The target is a GCN5-related N-acetyltransferase from Sediminispirochaeta.

Target sequence: MIRSYRAEDLASVLDLWGEFDRFHVESDPSRFRIPGDDERLTRHLHYTADAESFLLVADAGSALSGFIAGTFRKTPAVALLRDASIQELHAIFVLPDTRTEAVGSELVRAALALGRTRRAREAVCHIWSFNDPAAAMVRKLGFYRQSSKYAFRFSGLEERM

Starting minibinder sequence: DDDDDDVIVYIIIEVEEDDDDGDEPETTYYPVVKKVNVKDLNNVTVELPKYGEVVIDDLGSNAKNAGVIDEELDLKDKGPDATASVYAAIRKAN

Predicted structure:
Amino acid sequence: MIRSYRAEDLASVLDLWGEFDRFHVESDPSRFRIPGDDERLTRHLHYTADAESFLLVADAGSALSGFIAGTFRKTPAVALLRDASIQELHAIFVLPDTRTEAVGSELVRAALALGRTRRAREAVCHIWSFNDPAAAMVRKLGFYRQSSKYAFRFSGLEERM
Amino acid sequence: DDDDDDVIVYIIIEVEEDDDDGDEPETTYYPVVKKVNVKDLNNVTVELPKYGEVVIDDLGSNAKNAGVIDEELDLKDKGPDATASVYAAIRKAN
């Protein structure tokens, strides 16, 4: 079921991160690349060896089927913003099958339970525009659009792919 | 020639250093990535800050499982008093 990462999960979580990376590169190769092996391990430690990070896994008994990773932070010290503790959801990935949406929802719910225990004001995530299934799933769980990021592409950069 | 038998080893070394003035151990994580031939999996050398060159001598027993190896390293006489655990994932090199 859903549980915290354990050191014995290292190989399986690296594999799931690899599938996460491939999904993004396949969806937008102009923006995403496959990380190098050192970068993969550094990212892994960022989420598994920092007290302000978390990584939860979906354990199907014989194998891991997915994970969710993120951090806790405080709002920036900016005069306009009230101080708060924020849970950031950085990555979620579930192996494709008939239970993919259900497992994704279970992972998010478990992360939110952790956020409540840690007394975060809110949980936030960024979802790329090509990932409609993730956006639909979090909206069903009660996430709302808090803000928008708009991009303008300069013509020279469009040719770099 | 055995380039086709190369693997990538992802290694995390968790070191807990003792603190004589406090009771709370200090934990440091050392990520190491190595490309090695499967023949050398029982003699993988890593360089650790404070501890120098350290040998991991049993990765080969787990290469087929592509799994994590939970092994303790002997850091005696190599630096500050500490205990260390090794976790590794082994994958084919591409």
């Amino acid at each position: 079921m859903i549980r915290s990462y354990r050191a014995e999960d290292l190989a399986s979580v690296l594999d799931l991160w690899g599938e996460f990376d491939r999904f993004h590169v396949e969806s937008d190769p102009s923006r995403f690349r496959i990380p190098g092996d050192d970068e993969r391990l550094t990212r892994h430690l960022h989420y598994t060896a920092d007290a302000e990070s978390f990584l939860l896994v979906a354990d199907a008994g014989s194998a891991l089927s997915g994970f969710i990773a993120g951090t806790f932070r405080k709002t920036p010290a900016v005069a306009l913003l009230r101080d708060a503790s924020i849970q950031e959801l950085h990555a979620i990935f579930v192996l494709p099958d008939t239970r993919t949406e259900a497992v994704g929802s279970e992972l998010v719910r478990a992360a939110l339970a952790l956020g409540r225990t840690r007394r975060a004001r809110e949980a936030v995530c960024h979802i790329w525009s090509f990932n409609d299934p993730a956006a639909a799933m979090v909206r069903k769980l009660g996430f709302y659009r808090q803000s928008s990021k708009y991009a303008f592409r300069f013509s020279g950069l469009e040719e770099r792919m | 020639d055995d380039d086709d038998d190369d693997v990538i080893v992802y290694i995390i070394i968790e070191v807990e250093e003792d603190d004589d003035d406090g009771d709370e151990p200090e934990t440091t994580y050392y990520p190491v990535v190595k490309k090695v031939n499967v023949k050398d999996l029982n003699n993988v050398t890593v360089e650790l800050p404070k501890y120098g060159e350290v040998v991991i001598d049993d990765l080969g027993s787990n290469a087929k499982n592509a799994g994590v190896i939970d092994e303790e390293l002997d850091l005696k006489d190599k630096g500050p008093d500490a205990t260390a655990s090794v976790y590794a994932a082994i994958r084919k090199a591409n």

All structures and binding changes described here are computed predictions, not laboratory measurements.

Round 1 makes three mutations in the binder: P31Y, V33H and A66L. On strand 2, P31 rests against target L41 and L45, and V33 against target D37, D38 and L41, while the loop residue A66 only grazes target A11. The combination is predicted to weaken binding greatly, so the starting design stays. No reliable bound structure emerges, leaving the new contacts unknown. Two larger rings may not fit against the target helix, though the mutations cannot be judged separately.

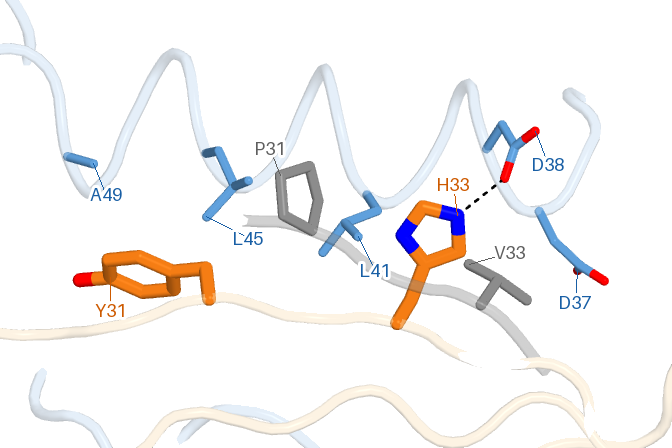
Binder V33H and P31Y near target D37, D38, L41 and L45, with old side chains gray, new ones orange and target residues blue. Only one of the repeated predictions is pictured each time, with dashes for its possible hydrogen bonds; the text counts only contacts that most of the models share.

Round 2 pairs I8T with R91I. Binder I8, on strand 1, touches target D37. R91, on strand 6, forms a salt bridge with target D15 and a hydrogen bond to the backbone of target A11. The variant is a much poorer predicted binder and is dropped. Its placement on the target is uncertain. Isoleucine can make neither of arginine's polar interactions, a plausible cause, but the smaller threonine at position 8 may also contribute.

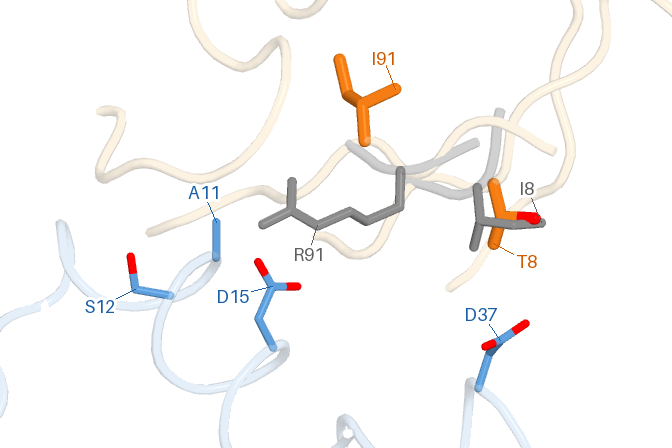
R91I and I8T, overlaid on the earlier design's pose, near target A11, D15 and D37.

Round 3 tries I8H, Y29W and P31V. Binder I8 meets target D37, Y29 on strand 2 lies against target L45 and A49, and P31 covers target L41 and L45. The set is computed to be strongly unfavorable and is discarded. There is no dependable complex to inspect. Tryptophan and valine are both hydrophobic, so the trouble may lie in their shapes, or in the more polar histidine.

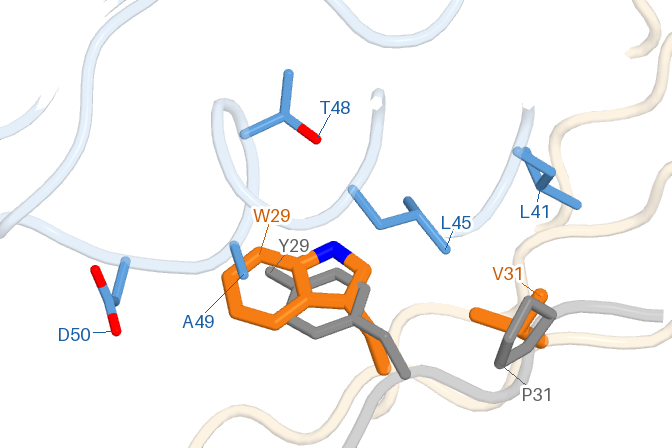
Y29W and P31V beside target L41, L45 and A49.

Round 4 introduces P25T in a binder loop and I69V on strand 5. Neither original residue keeps a steady contact with the target. Predicted binding is essentially unchanged, and the starting design remains the best design so far. The new residues also stay out of the interface, which probably explains the indifference.

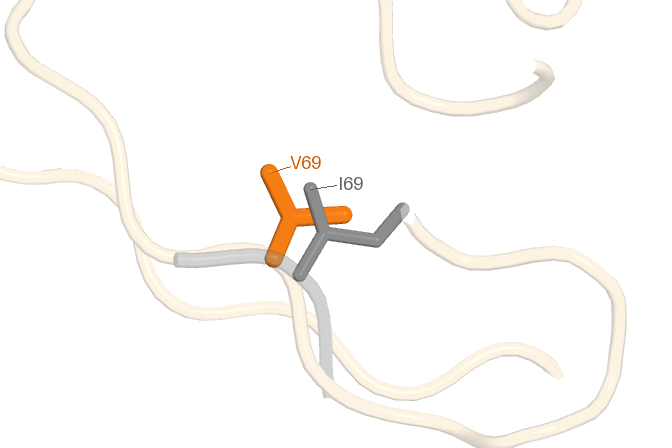
Binder I69V, with no target residue near enough to be drawn.

Round 5 changes strand 6 with Y87R and A89N. Binder Y87 leans on target A7, and A89 sits against target L10 and A11. The result is far inferior by the score and is not kept. The variant cannot be placed with confidence. Because all three target partners are nonpolar, a likely problem is that a charged or amide group gives up water there without gaining a good partner.

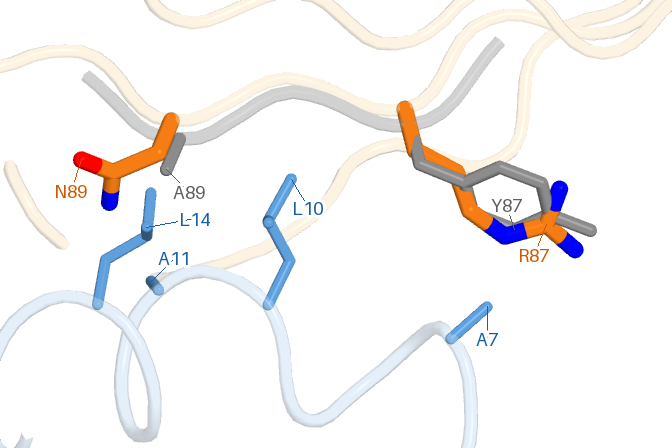
A89N and Y87R facing target A7, L10, A11 and L14.

Round 6 combines Y10N, A66Q and A88Y. Binder Y10, on strand 1, contacts target L14, D37 and L41 and hydrogen bonds to target D37 and R40. Binder A66 and A88 only brush target A11 and L10, respectively. These mutations are predicted to weaken binding and are set aside. N10 still reaches both leucines but loses the D37 contact and the hydrogen bonds. Q66 settles against A11, and Y88 remains marginal. Binder R91 also leaves target A11 and D15 for a salt bridge with target D37, which brings it near the like charge of target R40. Losing the ring at position 10 and rearranging this polar network could both be costly.

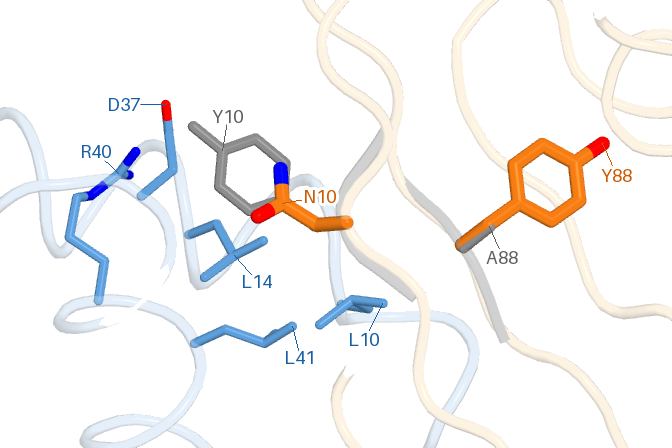
Y10N and A88Y with target L10, L14, D37, R40 and L41.

Round 7 tests I8F, V68N and R91W. Binder I8 touches target D37, the loop residue V68 lies against target A7 and E8, and R91 bonds to target A11 and D15. Predicted binding weakens sharply, and the variant is dropped. No trustworthy pose is found. As in round 2, positions 8 and 91 change together, so the loss of arginine's salt bridge is a reasonable but unproven explanation.

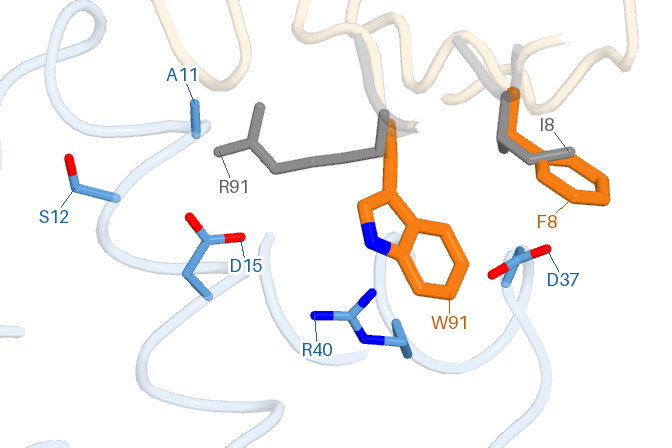
R91W and I8F, superimposed on the earlier design's pose, near target A11, D15, D37 and R40.

Round 8 places Y10R and I12N on strand 1. Binder Y10 spans target L14, D37, R40 and L41, while I12 nestles among target L10, L41 and L45. The pair is computed to be highly unfavorable and is rejected. The bound arrangement is unresolved, but both mutations put strongly polar groups where the target presents leucines, which would be expected to spoil hydrophobic packing.

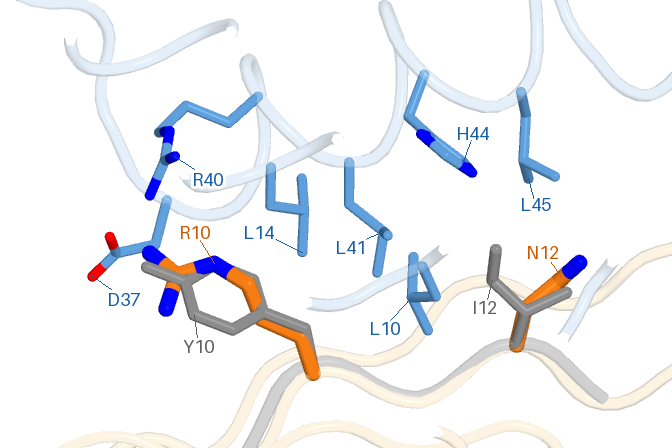
Y10R and I12N, laid onto the earlier design's pose, among target L10, L14, D37, L41 and L45.

Round 9 makes V33K and A88G. Binder V33 contacts target D37, D38 and L41, whereas A88 hardly reaches target L10. This is a far poorer predicted binder, so neither mutation is retained. With no reliable pose, contacts cannot explain the loss. Lysine might seem suited to two aspartates, but it may sacrifice valine's compact fit against L41, and glycine may destabilize strand 6.

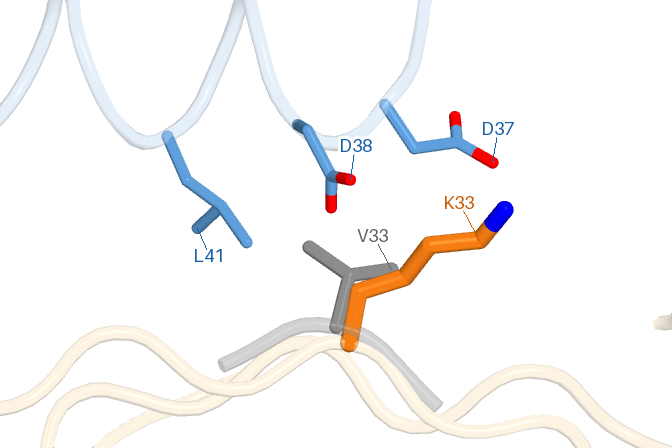
V33K next to target D37, D38 and L41.

Round 10 brings together Y10F, I12Y and R91W. Binder Y10 hydrogen bonds to target D37 and R40, I12 fits among target L10, L41 and L45, and R91 pairs with target D15. By the score, the variant is greatly inferior, and the starting design stands. Its binding geometry is uncertain. Tyrosine may be too large for the leucine cluster, while the other two mutations remove groups that make polar bonds to the target.

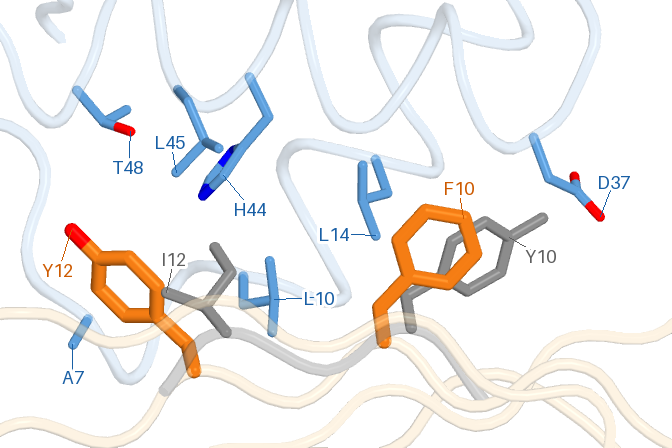
Y10F and I12Y with target L10, L14, D37, H44 and L45.

Round 11 alters strand 2 with Y29L and V32E. Binder Y29 lies on target L45 and A49, and V32 only skims target L41. The pair is computed to be about neutral and is not carried forward. L29 keeps just a light touch on its partners, and E32 is as peripheral as the valine. Close packing at position 29 therefore seems dispensable.

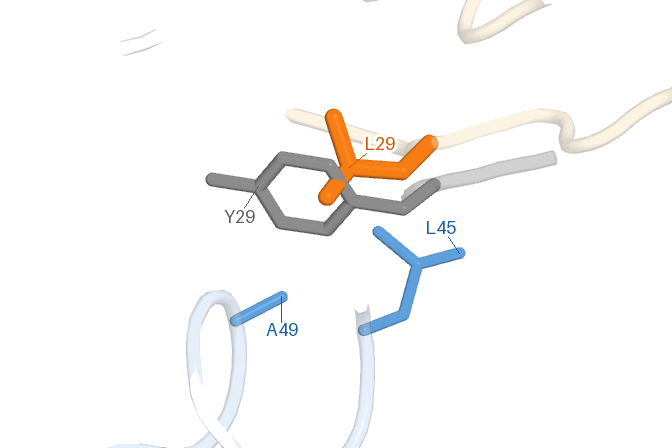
Y29L opposite target L45 and A49.

Round 12 tries N42D in a binder loop and E72K on strand 5, where neither original residue consistently meets the target. The variant is about level by the score, so the best design so far is unchanged. Neither new side chain engages the target, suggesting that these charges lie too far away to matter much.

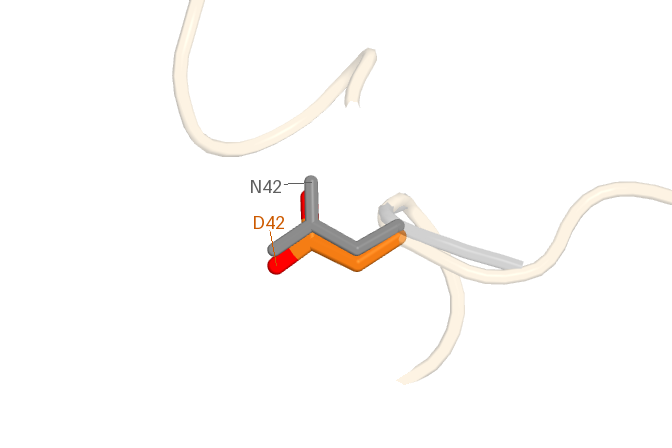
Binder N42D, with no target residue within drawing distance.

Round 13 pairs Y29F with A66Q. Binder Y29 contacts target L45 and A49, and A66 lightly touches target A11. Binding is predicted to stay much the same, and the mutations are left behind. F29 preserves both contacts, so the hydroxyl appears unnecessary, and Q66 only grazes A11. This tolerance hints that the loss in round 6 owes more to Y10N or A88Y than to A66Q.

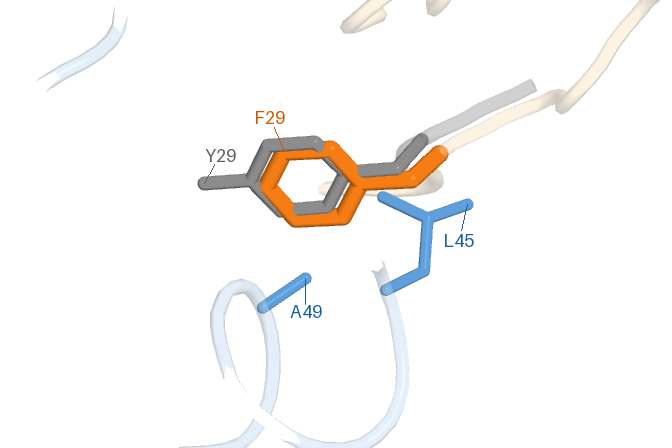
Y29F alongside target L45 and A49.

Round 14 introduces D18K, V32Y and K39D. The binder's loop residues D18 and K39 have no lasting target contact, and V32 scarcely meets target L41. The result is a comparable predicted binder and is not adopted. K18 and D39 remain uninvolved, and even the large Y32 only brushes L41, probably because this position points away from the interface. Binder V68 loses its contact with target E8 at no evident net cost.

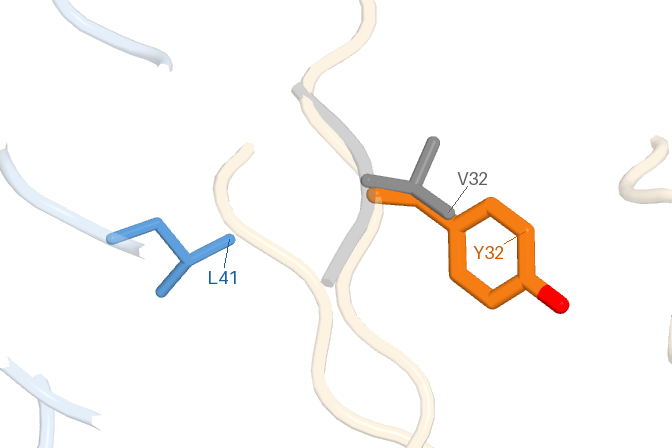
V32Y near target L41.

Round 15 makes D70I on strand 5 and S85Q on strand 6. Neither original binder residue holds a steady contact with the target. The pair is predicted to strengthen binding and becomes the best design so far. I70 now rests against target A7 and E8, and binder V68 gains a contact with target A11, while Q85 stays unengaged. Isoleucine plausibly extends the nonpolar surface and removes a negative charge near E8. The contacts point to D70I, although it is not tested alone.

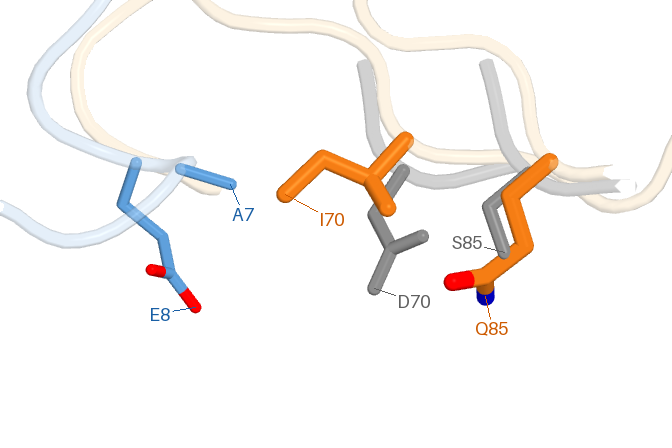
D70I and S85Q with target A7 and E8.

Round 16 adds Y10F and Y87T to the design carrying I70 and Q85. Binder Y10 touches target L14, D37 and L41 and hydrogen bonds to target D37 and R40, while Y87 leans on target A7. The change is computed to be roughly neutral and is not kept. F10 retains the packing without the hydrogen bonds, and T87 reaches both A7 and L10 of the target. Unless the two effects cancel, the ring at position 10 matters more than its hydroxyl. That also makes I12Y or R91W the likelier source of the loss in round 10.

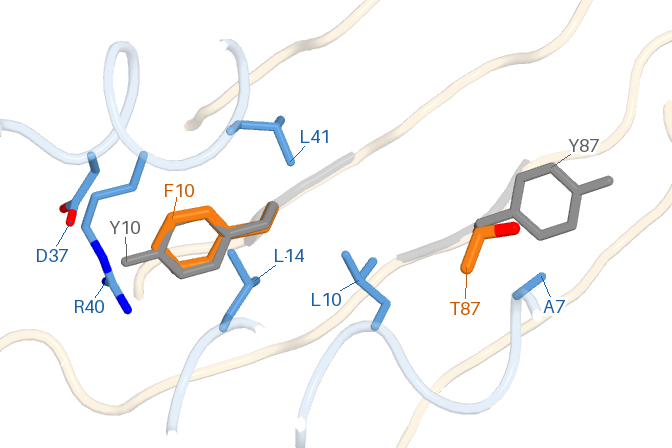
Y10F and Y87T among target A7, L10, L14, D37, R40 and L41.

Round 17 applies E16K, V68T and Y87T to the design from round 15. Binder E16, on strand 1, has no steady partner on the target. V68 at this stage contacts target E8, L10 and A11, and Y87 touches target A7. The variant is a better predicted binder and becomes the best design so far. T68 lies against target E8 and hydrogen bonds to the backbone of E8 and A11. T87 meets target A7 and L10, and K16 stays outside the interface. Threonine has nearly valine's shape but adds a hydroxyl, so the new backbone bonds are a likely source of the gain. The neutral result with Y87T in round 16 supports that reading without isolating V68T.

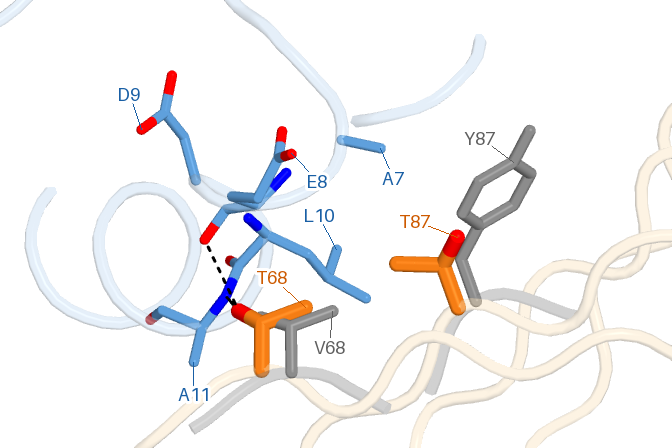
V68T and Y87T beside target A7, E8, L10 and A11.

The best design overall is the one from round 17, carrying E16K, V68T, D70I, S85Q and Y87T. It is far superior to the starting design by the score, and its interface is predicted with confidence.

Final sequence: DDDDDDVIVYIIIEVKEDDDDGDEPETTYYPVVKKVNVKDLNNVTVELPKYGEVVIDDLGSNAKNAGTIIEELDLKDKGPDATAQVTAAIRKAN

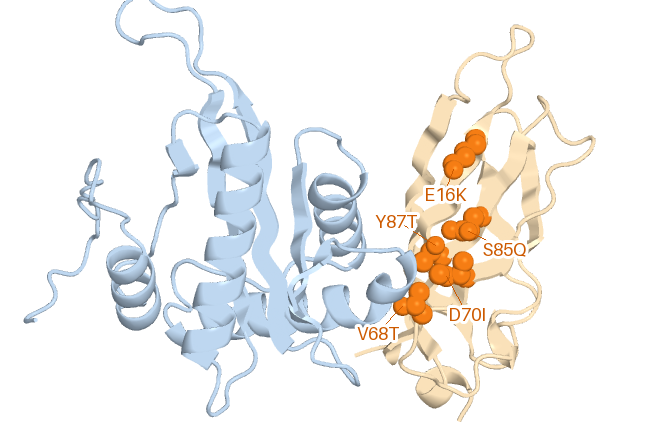
The whole final complex, with the target pale blue, the binder pale orange and the side chains that differ from the start as orange spheres.

Against this target, the predictions favor a largely nonpolar sheet laid across the helices that carry target L10, L14, L41 and L45. Its center has an aromatic ring at binder position 10, either tyrosine or phenylalanine, and compact hydrophobic side chains at I12, P31, V33 and A89. Variants that put bulkier or more polar residues at those four sites are much poorer predicted binders, although each carries other mutations too. Replacing the ring at position 10 with asparagine or arginine also looks best avoided.

Around that center, the predictions favor keeping binder R91 for target D15 and the A11 backbone, along with binder I8 against target D37. The computed gains appear to come from the target's A7 to A11 stretch, which suits a hydrophobic residue at binder position 70 and a small hydroxyl-bearing one at 68. Binder position 87 accepts tyrosine or threonine, and position 29 tolerates phenylalanine or leucine. Changes confined to positions away from the interface, including charge reversals, make little predicted difference.